Engineer: The target is the ribonuclease P protein component from Candidatus Nitrosacidococcus: MKQLSFTRLMRLHRPIEFKQVFTTEKKVQSKIFTIFYRLNELSYPRLGMVIPRRHLSRAFDRNQIKRLVREGFRHRQKWLDGYDLIILSKKCISRSTYSELASTLDYQWEYLIKDFNIE

The starting nanobody, numbered sequentially along its chain, is: QVQLQESGGGLVQAGGSLRLSCAASGTFDRLIRSGWYRQAPGKEREFVAAIRHNGRTNYADSVKGRFTISRDNAKNTVYLQMNSLKPEDTAVYYCAVKIYIPRSNGSERYWGQGTQVTVSS

The two are predicted to dock like this:
């Protein structure tokens, strides 16, 4: 219950917020996901997700991916602080196993965290 | 492209204070994270303190309550106020920054040359 309150603040909601992140040239790509990111002036990170129907037609499948993304973000909030991020699926996601999705996303999260922080 | 100017080090008696400064200059939008690391003779470099672009600060346990990191965004300068200094704080202190360059992939890290802090007993 408490996590939901912080989660709502940590979500990108408005189209302009998405646009601001998409117009950045800062991103981390894999064959399954592109993660766009931009600095924010908040004391917490924010997350947006774009998983088009043309990549995964069933809502159940899209929601499964969204849960995976949110869980990864939730565990890493401390190190993502100060950034707005959008996870965009690529077409290959429809041919990917859950294990591939999870491991790819974990790798991309860890890459960003390493890049975001001074060693 | 980015240059760091460190100052404020020196010799001080135990219990004394020093203030380190690190000014960043060059072409960039802002400092994403600025901080200080230190290396004592015969030891590995260790984290001391950092401040993010949004003002959030982090400290090593060994300096909490004694050291304060702050910044002046207009001057792109970060400060480390070191109070209640102990001989164990003797080390070379390195400024480290991570800069944001718009329209480029990733971010860049820069290290200062280091400034000696010596605390006599």
């Amino acid at each position: 219950m408490k996590q939901l309150s912080f989660t709502r603040l940590m979500r990108l909601h408005r189209p302009i917020e998405f646009k601001q992140v998409f117009t950045t040239e800062k991103k981390v790509q894999s064959k399954i996901f592109t993660i766009f990111y931009r600095l924010n002036e908040l004391s917490y990170p924010r997350l947006g997700m774009v998983i088009p129907r043309r990549h995964l037609s069933r809502a159940f499948d899209r929601n499964q991916i969204k849960r995976l993304v949110r869980e990864g973000f939730r565990h890493r909030q401390k190190w993502l602080d100060g950034y707005d991020l959008i996870i965009l699926s690529k077409k290959c996601i429809s041919r990917s196993t859950y294990s591939e999705l999870a491991s790819t996303l974990d790798y991309q999260w860890e890459y960003l965290i390493k890049d975001f922080n001074i060693e | 492209q980015v240059q760091l100017q460190e100052s404020g080090g020196g010799l001080v008696q135990a219990g004394g204070s020093l203030r380190l400064s690190c000014a960043a200059s060059g072409t960039f939008d802002r400092l994403i994270r600025s901080g200080w690391y230190r290396q004592a003779p015969g030891k590995e470099r260790e984290f001391v303190a950092a401040i993010r672009h949004n003002g959030r600060t982090n400290y090593a346990d060994s300096v909490k309550g004694r050291f304060t990191i702050s910044r002046d965004n207009a001057k792109n300068t970060v400060y480390l106020q070191m109070n209640s200094l102990k001989p164990e704080d003797t080390a070379v202190y390195y400024c480290a920054v991570k800069i944001y360059i718009p329209r480029s992939n990733g971010s860049e890290r820069y290290w200062g040359q280091g400034t000696q802090v010596t605390v006599s007993s």

Analyst: Every structure and binding effect discussed here is predicted by computation, not measured.

Engineer: What does Arg52→Lys + Arg109→Lys do, in the binder's CDR2 and CDR3?

Analyst: It is predicted to improve binding and becomes the baseline. The start has no reliable placement on the target. Now Lys52 forms a salt bridge and a backbone hydrogen bond with target Asp81, while Lys109 grazes target Ile118. Both changes keep the positive charge, and neither can be credited alone.

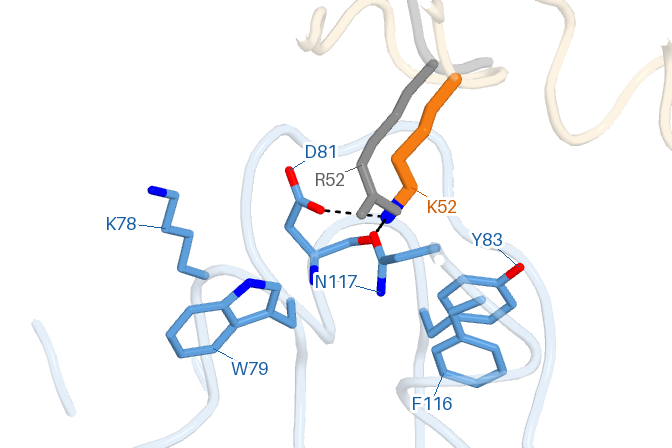
Arg52→Lys near target Asp81, Tyr83 and Asn117, with the old side chain gray, the new one orange and target residues blue. In every panel, a dashed line is a polar contact in that particular model; the text follows the consensus of the predictions, so the two can differ.

Engineer: How about Ile101→Pro + Arg103→Lys in CDR3?

Analyst: It ranks about the same, so the baseline stays. Ile101's backbone hydrogen bond to target Lys26 shrinks to a light touch, and Lys103 loses arginine's packing and salt bridge with target Glu25. The contacts don't explain why these losses cost so little.

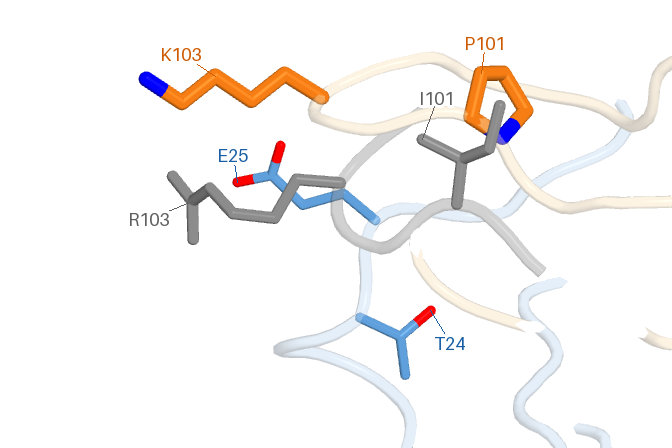
Arg103→Lys + Ile101→Pro, with target Thr24 and Glu25.

Engineer: And Arg33→Ser in CDR1 + Arg103→Leu?

Analyst: That is predicted to bind far worse, with no dependable pose. In the baseline, Arg33 lies against target Asn117 and pairs with Glu119, while Arg103 pairs with target Glu25. Removing two salt bridges together may be too much.

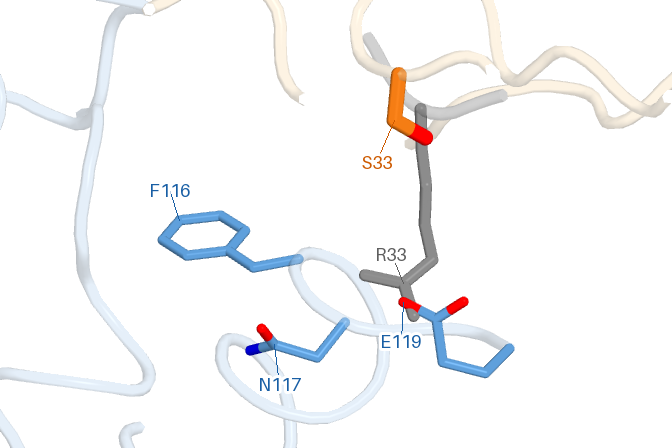
Arg33→Ser beside target Phe116, Asn117 and Glu119.

Engineer: What about Asn54→Tyr in CDR2 + Arg103→His?

Analyst: This candidate ranks worse. Tyr54 keeps a hydrogen bond to target Asp81 and rests against Leu42, Ser43, Asp81 and Gly82, but loses asparagine's bond to the Leu42 backbone. Binder Lys52 and His53 also lose backbone bonds, and His103 only brushes target Thr24 and Glu25. The added packing apparently doesn't repay the lost polar contacts.

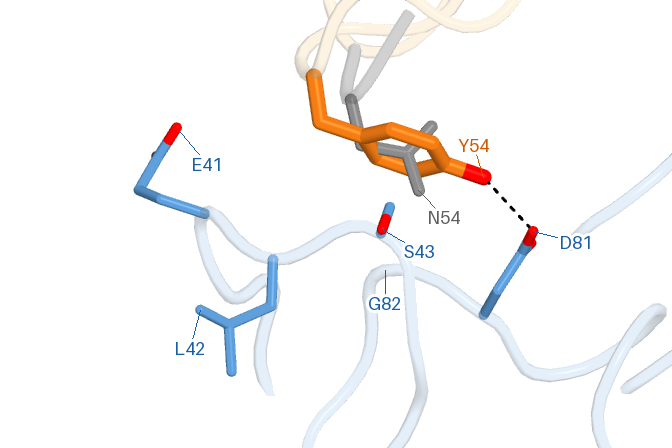
Asn54→Tyr among target Leu42, Ser43, Asp81 and Gly82.

Engineer: What happens with His53→Gln + Asn54→Ala, both in CDR2?

Analyst: Predicted binding is greatly impaired, and no clear pose emerges. His53 normally sits against target Leu39, Gly82 and Tyr83 and hydrogen-bonds to the Asn40 and Gly82 backbones. Glutamine lacks its ring, and alanine cannot make Asn54's side-chain bonds, so either could be responsible.

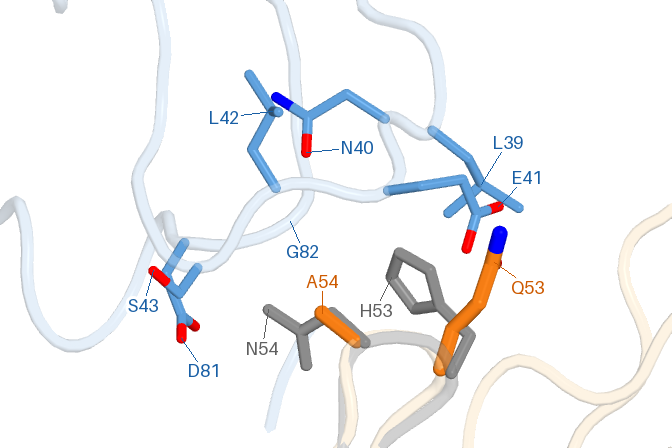
His53→Gln + Asn54→Ala laid onto the baseline pose, near target Leu39, Asn40, Leu42 and Gly82.

Engineer: And Asn54→Gly + Gly106→Leu, the latter in CDR3?

Analyst: It ranks far worse and cannot be placed reliably. Glycine has no amide for target Leu42 and Asp81. Binder Gly106 bonds through its backbone to target Lys26, and leucine might disturb that arrangement, but its share is unknown.

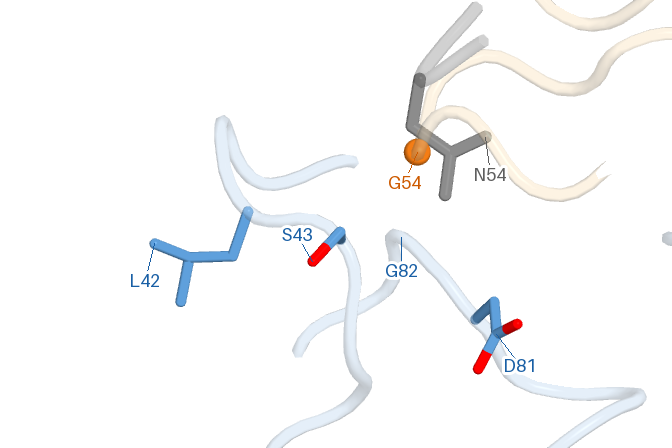
Asn54→Gly beside target Leu42, Ser43 and Asp81.

Engineer: How does Ile101→Ala + Arg103→Lys fare?

Analyst: Predicted binding is essentially unchanged, and the baseline stands. Ala101 keeps the backbone bond to target Lys26, so the isoleucine side chain seems dispensable. Lys103 again finds no lasting partner, and binder His53 slips off target Tyr83.

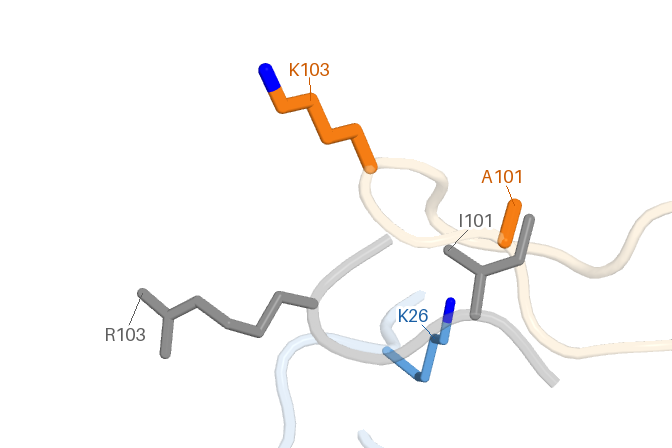
Arg103→Lys + Ile101→Ala near target Lys26, with the old binder laid onto the new pose.

Engineer: What about Arg103→Ser alone?

Analyst: It is predicted to bind worse. The packing and salt bridge with target Glu25 go, as does binder His53's contact with target Tyr83. Both lysine candidates lose that bridge yet hold their rank, so positive charge here may help even without a fixed partner.

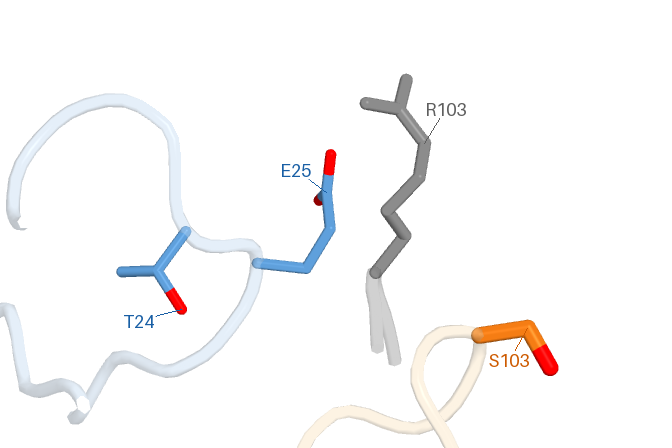
Arg103→Ser beside target Thr24 and Glu25.

Engineer: And Lys98→Asn, in CDR3?

Analyst: This is predicted to impair binding severely, leaving no trustworthy pose. Lys98 meets target Asp115 with both a salt bridge and a backbone hydrogen bond. Asparagine is shorter and neutral, so it probably cannot stand in.

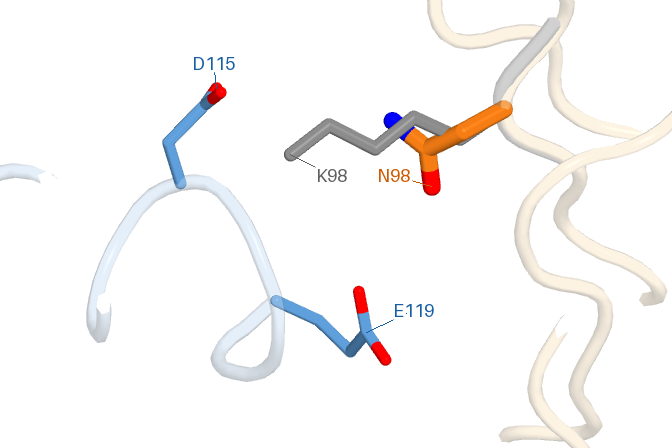
Lys98→Asn laid onto the baseline pose, with target Asp115 and Glu119.

Engineer: What does His53→Tyr do?

Analyst: It ranks far worse, without a convincing pose. Tyrosine is aromatic too, but is larger and lacks histidine's ring nitrogens. It probably cannot both fit against target Leu39 and Tyr83 and bond to the Asn40 and Gly82 backbones.

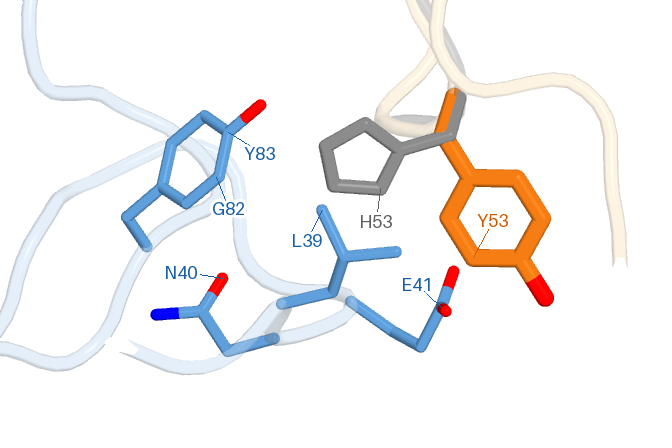
His53→Tyr laid onto the baseline pose, among target Leu39, Asn40, Gly82 and Tyr83.

Engineer: How about Asn54→Leu + Gly106→Tyr?

Analyst: The pair is predicted to bind far worse, with no settled placement. Leucine approximates asparagine's size but cannot make its hydrogen bonds to target Leu42 and Asp81. Tyrosine adds bulk where glycine's backbone meets target Lys26. Either could do the damage.

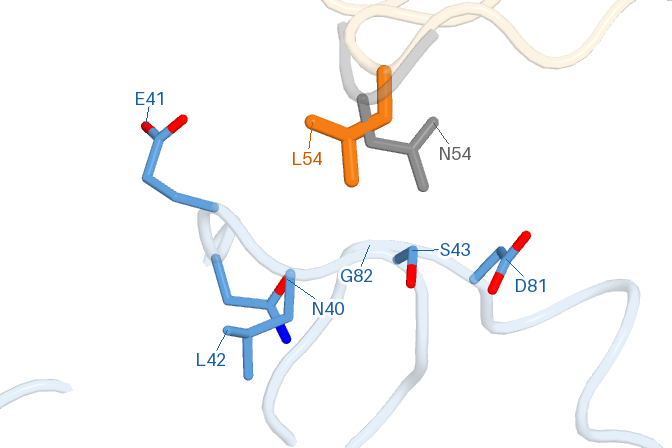
Asn54→Leu near target Leu42, Asp81 and Gly82.

Engineer: And Arg33→Leu + Gly106→Pro?

Analyst: It ranks better and becomes the baseline. Leu33 gives up the salt bridge to target Glu119 but packs against Ile118 as well as Asn117, and binder Ala50 also reaches Ile118. Pro106 loses the bond to target Lys26 and lightly touches Tyr111 and Asp115, while binder Lys98 loses its salt bridge to Asp115. Nonpolar cover for Ile118 or a stiffer CDR3 could explain the gain.

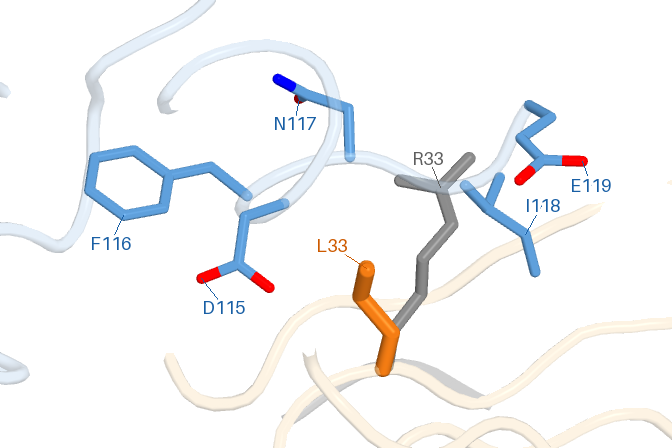
Arg33→Leu beside target Asn117, Ile118 and Glu119.

Engineer: What follows from Leu33→Ala?

Analyst: It is predicted to bind better, and is carried forward. Alanine still contacts target Asn117 and Ile118. Binder Tyr37 and Asn58 gain hydrogen bonds to target Glu119, and Ile118 trades binder Phe47 and Ala50 for Ala96. The smaller side chain seems to let the target's C-terminal tail settle differently.

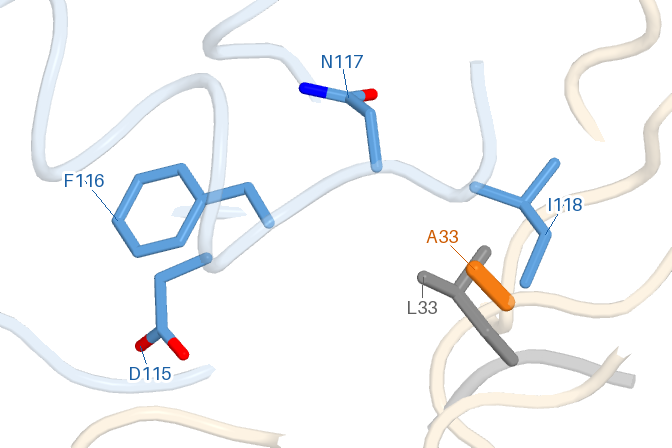
Leu33→Ala beside target Phe116, Asn117 and Ile118.

Engineer: And Ala33→Leu + Pro102→Glu, the second in CDR3?

Analyst: That ranks worse. Glu102 makes a backbone bond to target Lys26, which proline only grazes. Leu33 contacts the same residues as alanine, but binder Tyr37, Phe47 and Asn58 lose contacts with the tail. This fits the preference for alanine, though glutamate's own effect is unresolved.

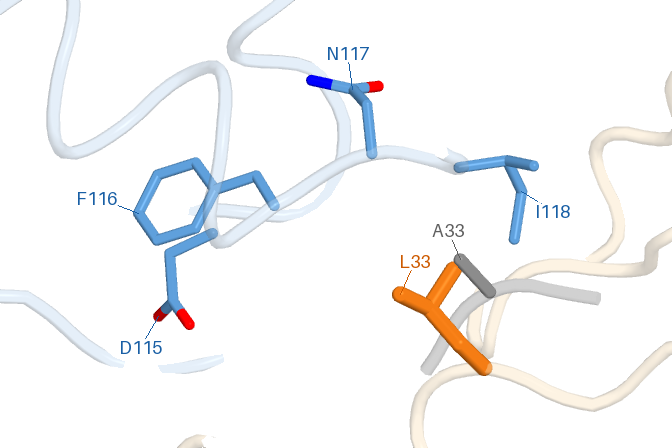
Ala33→Leu beside target Phe116, Asn117 and Ile118.

Engineer: What about Gly35→Phe in CDR1 + Ser107→Arg in CDR3?

Analyst: It is predicted to impair binding. Phe35 presses on target Ile118, which glycine hardly reaches. Arg107 replaces a backbone bond to target Asp115 with a salt bridge, and packs and hydrogen-bonds with Tyr111. However, binder Ala33 loses Ile118, and binder Tyr37 loses its bonds to the Ile118 and Glu119 backbones. The added bulk may displace the tail.

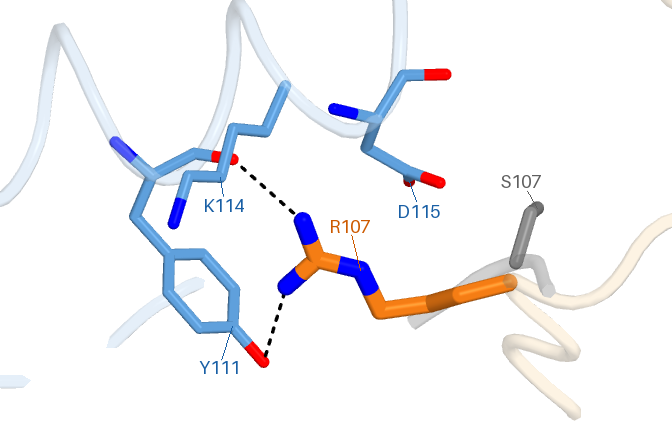
Ser107→Arg near target Tyr111, Lys114 and Asp115.

Engineer: And Gly35→Leu + Lys98→Arg?

Analyst: This candidate ranks far worse and has no reliable pose. In the baseline, Lys98 bonds to the backbones of target Lys114 and Asn117 and lies along Asn117 and Ile118. Arginine keeps the charge but has a broader tip, and leucine fills space near Ile118. Either may crowd the tail.

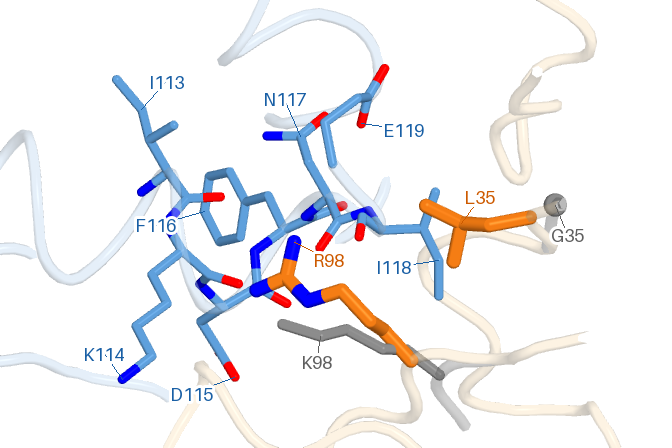
Lys98→Arg + Gly35→Leu laid onto the baseline pose, along target Lys114, Asn117 and Ile118.

Engineer: Which design is best overall?

Analyst: The one carrying Arg33→Ala + Arg52→Lys + Gly106→Pro + Arg109→Lys. It is predicted to bind far better than the start, with moderate confidence in its interface: QVQLQESGGGLVQAGGSLRLSCAASGTFDRLIASGWYRQAPGKEREFVAAIKHNGRTNYADSVKGRFTISRDNAKNTVYLQMNSLKPEDTAVYYCAVKIYIPRSNPSEKYWGQGTQVTVSS

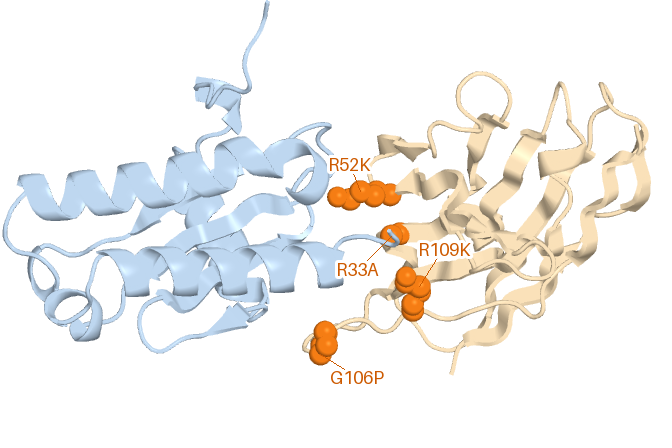
The final complex, with the target pale blue, the binder pale orange and side chains that differ from the start as orange spheres.

Engineer: What does this target want from a binder?

Analyst: The predictions favor a close polar fit between CDR2 and the target loops around Asn40 and Asp81. Binder His53 combines ring packing with backbone hydrogen bonds, Asn54 bonds to target Leu42, and Lys52 and Arg56 pair with target Asp81. Every candidate replacing His53 or Asn54 ranks lower, although Asn54 never changes alone.

They also favor room for the target's tail, Asn117 to Glu119. That means a small alanine at binder position 33 and probably glycine at 35, with Tyr37, Asn58, Lys98 and Lys109 supplying hydrogen bonds. Binder position 103, near target Glu25, does best with a positive charge, while 101 works through its backbone and appears tolerant.

The changes to avoid are replacing His53, Asn54 or Lys98, removing the charge at 103, and adding bulk beside the tail, where new contacts can come at the expense of existing hydrogen bonds.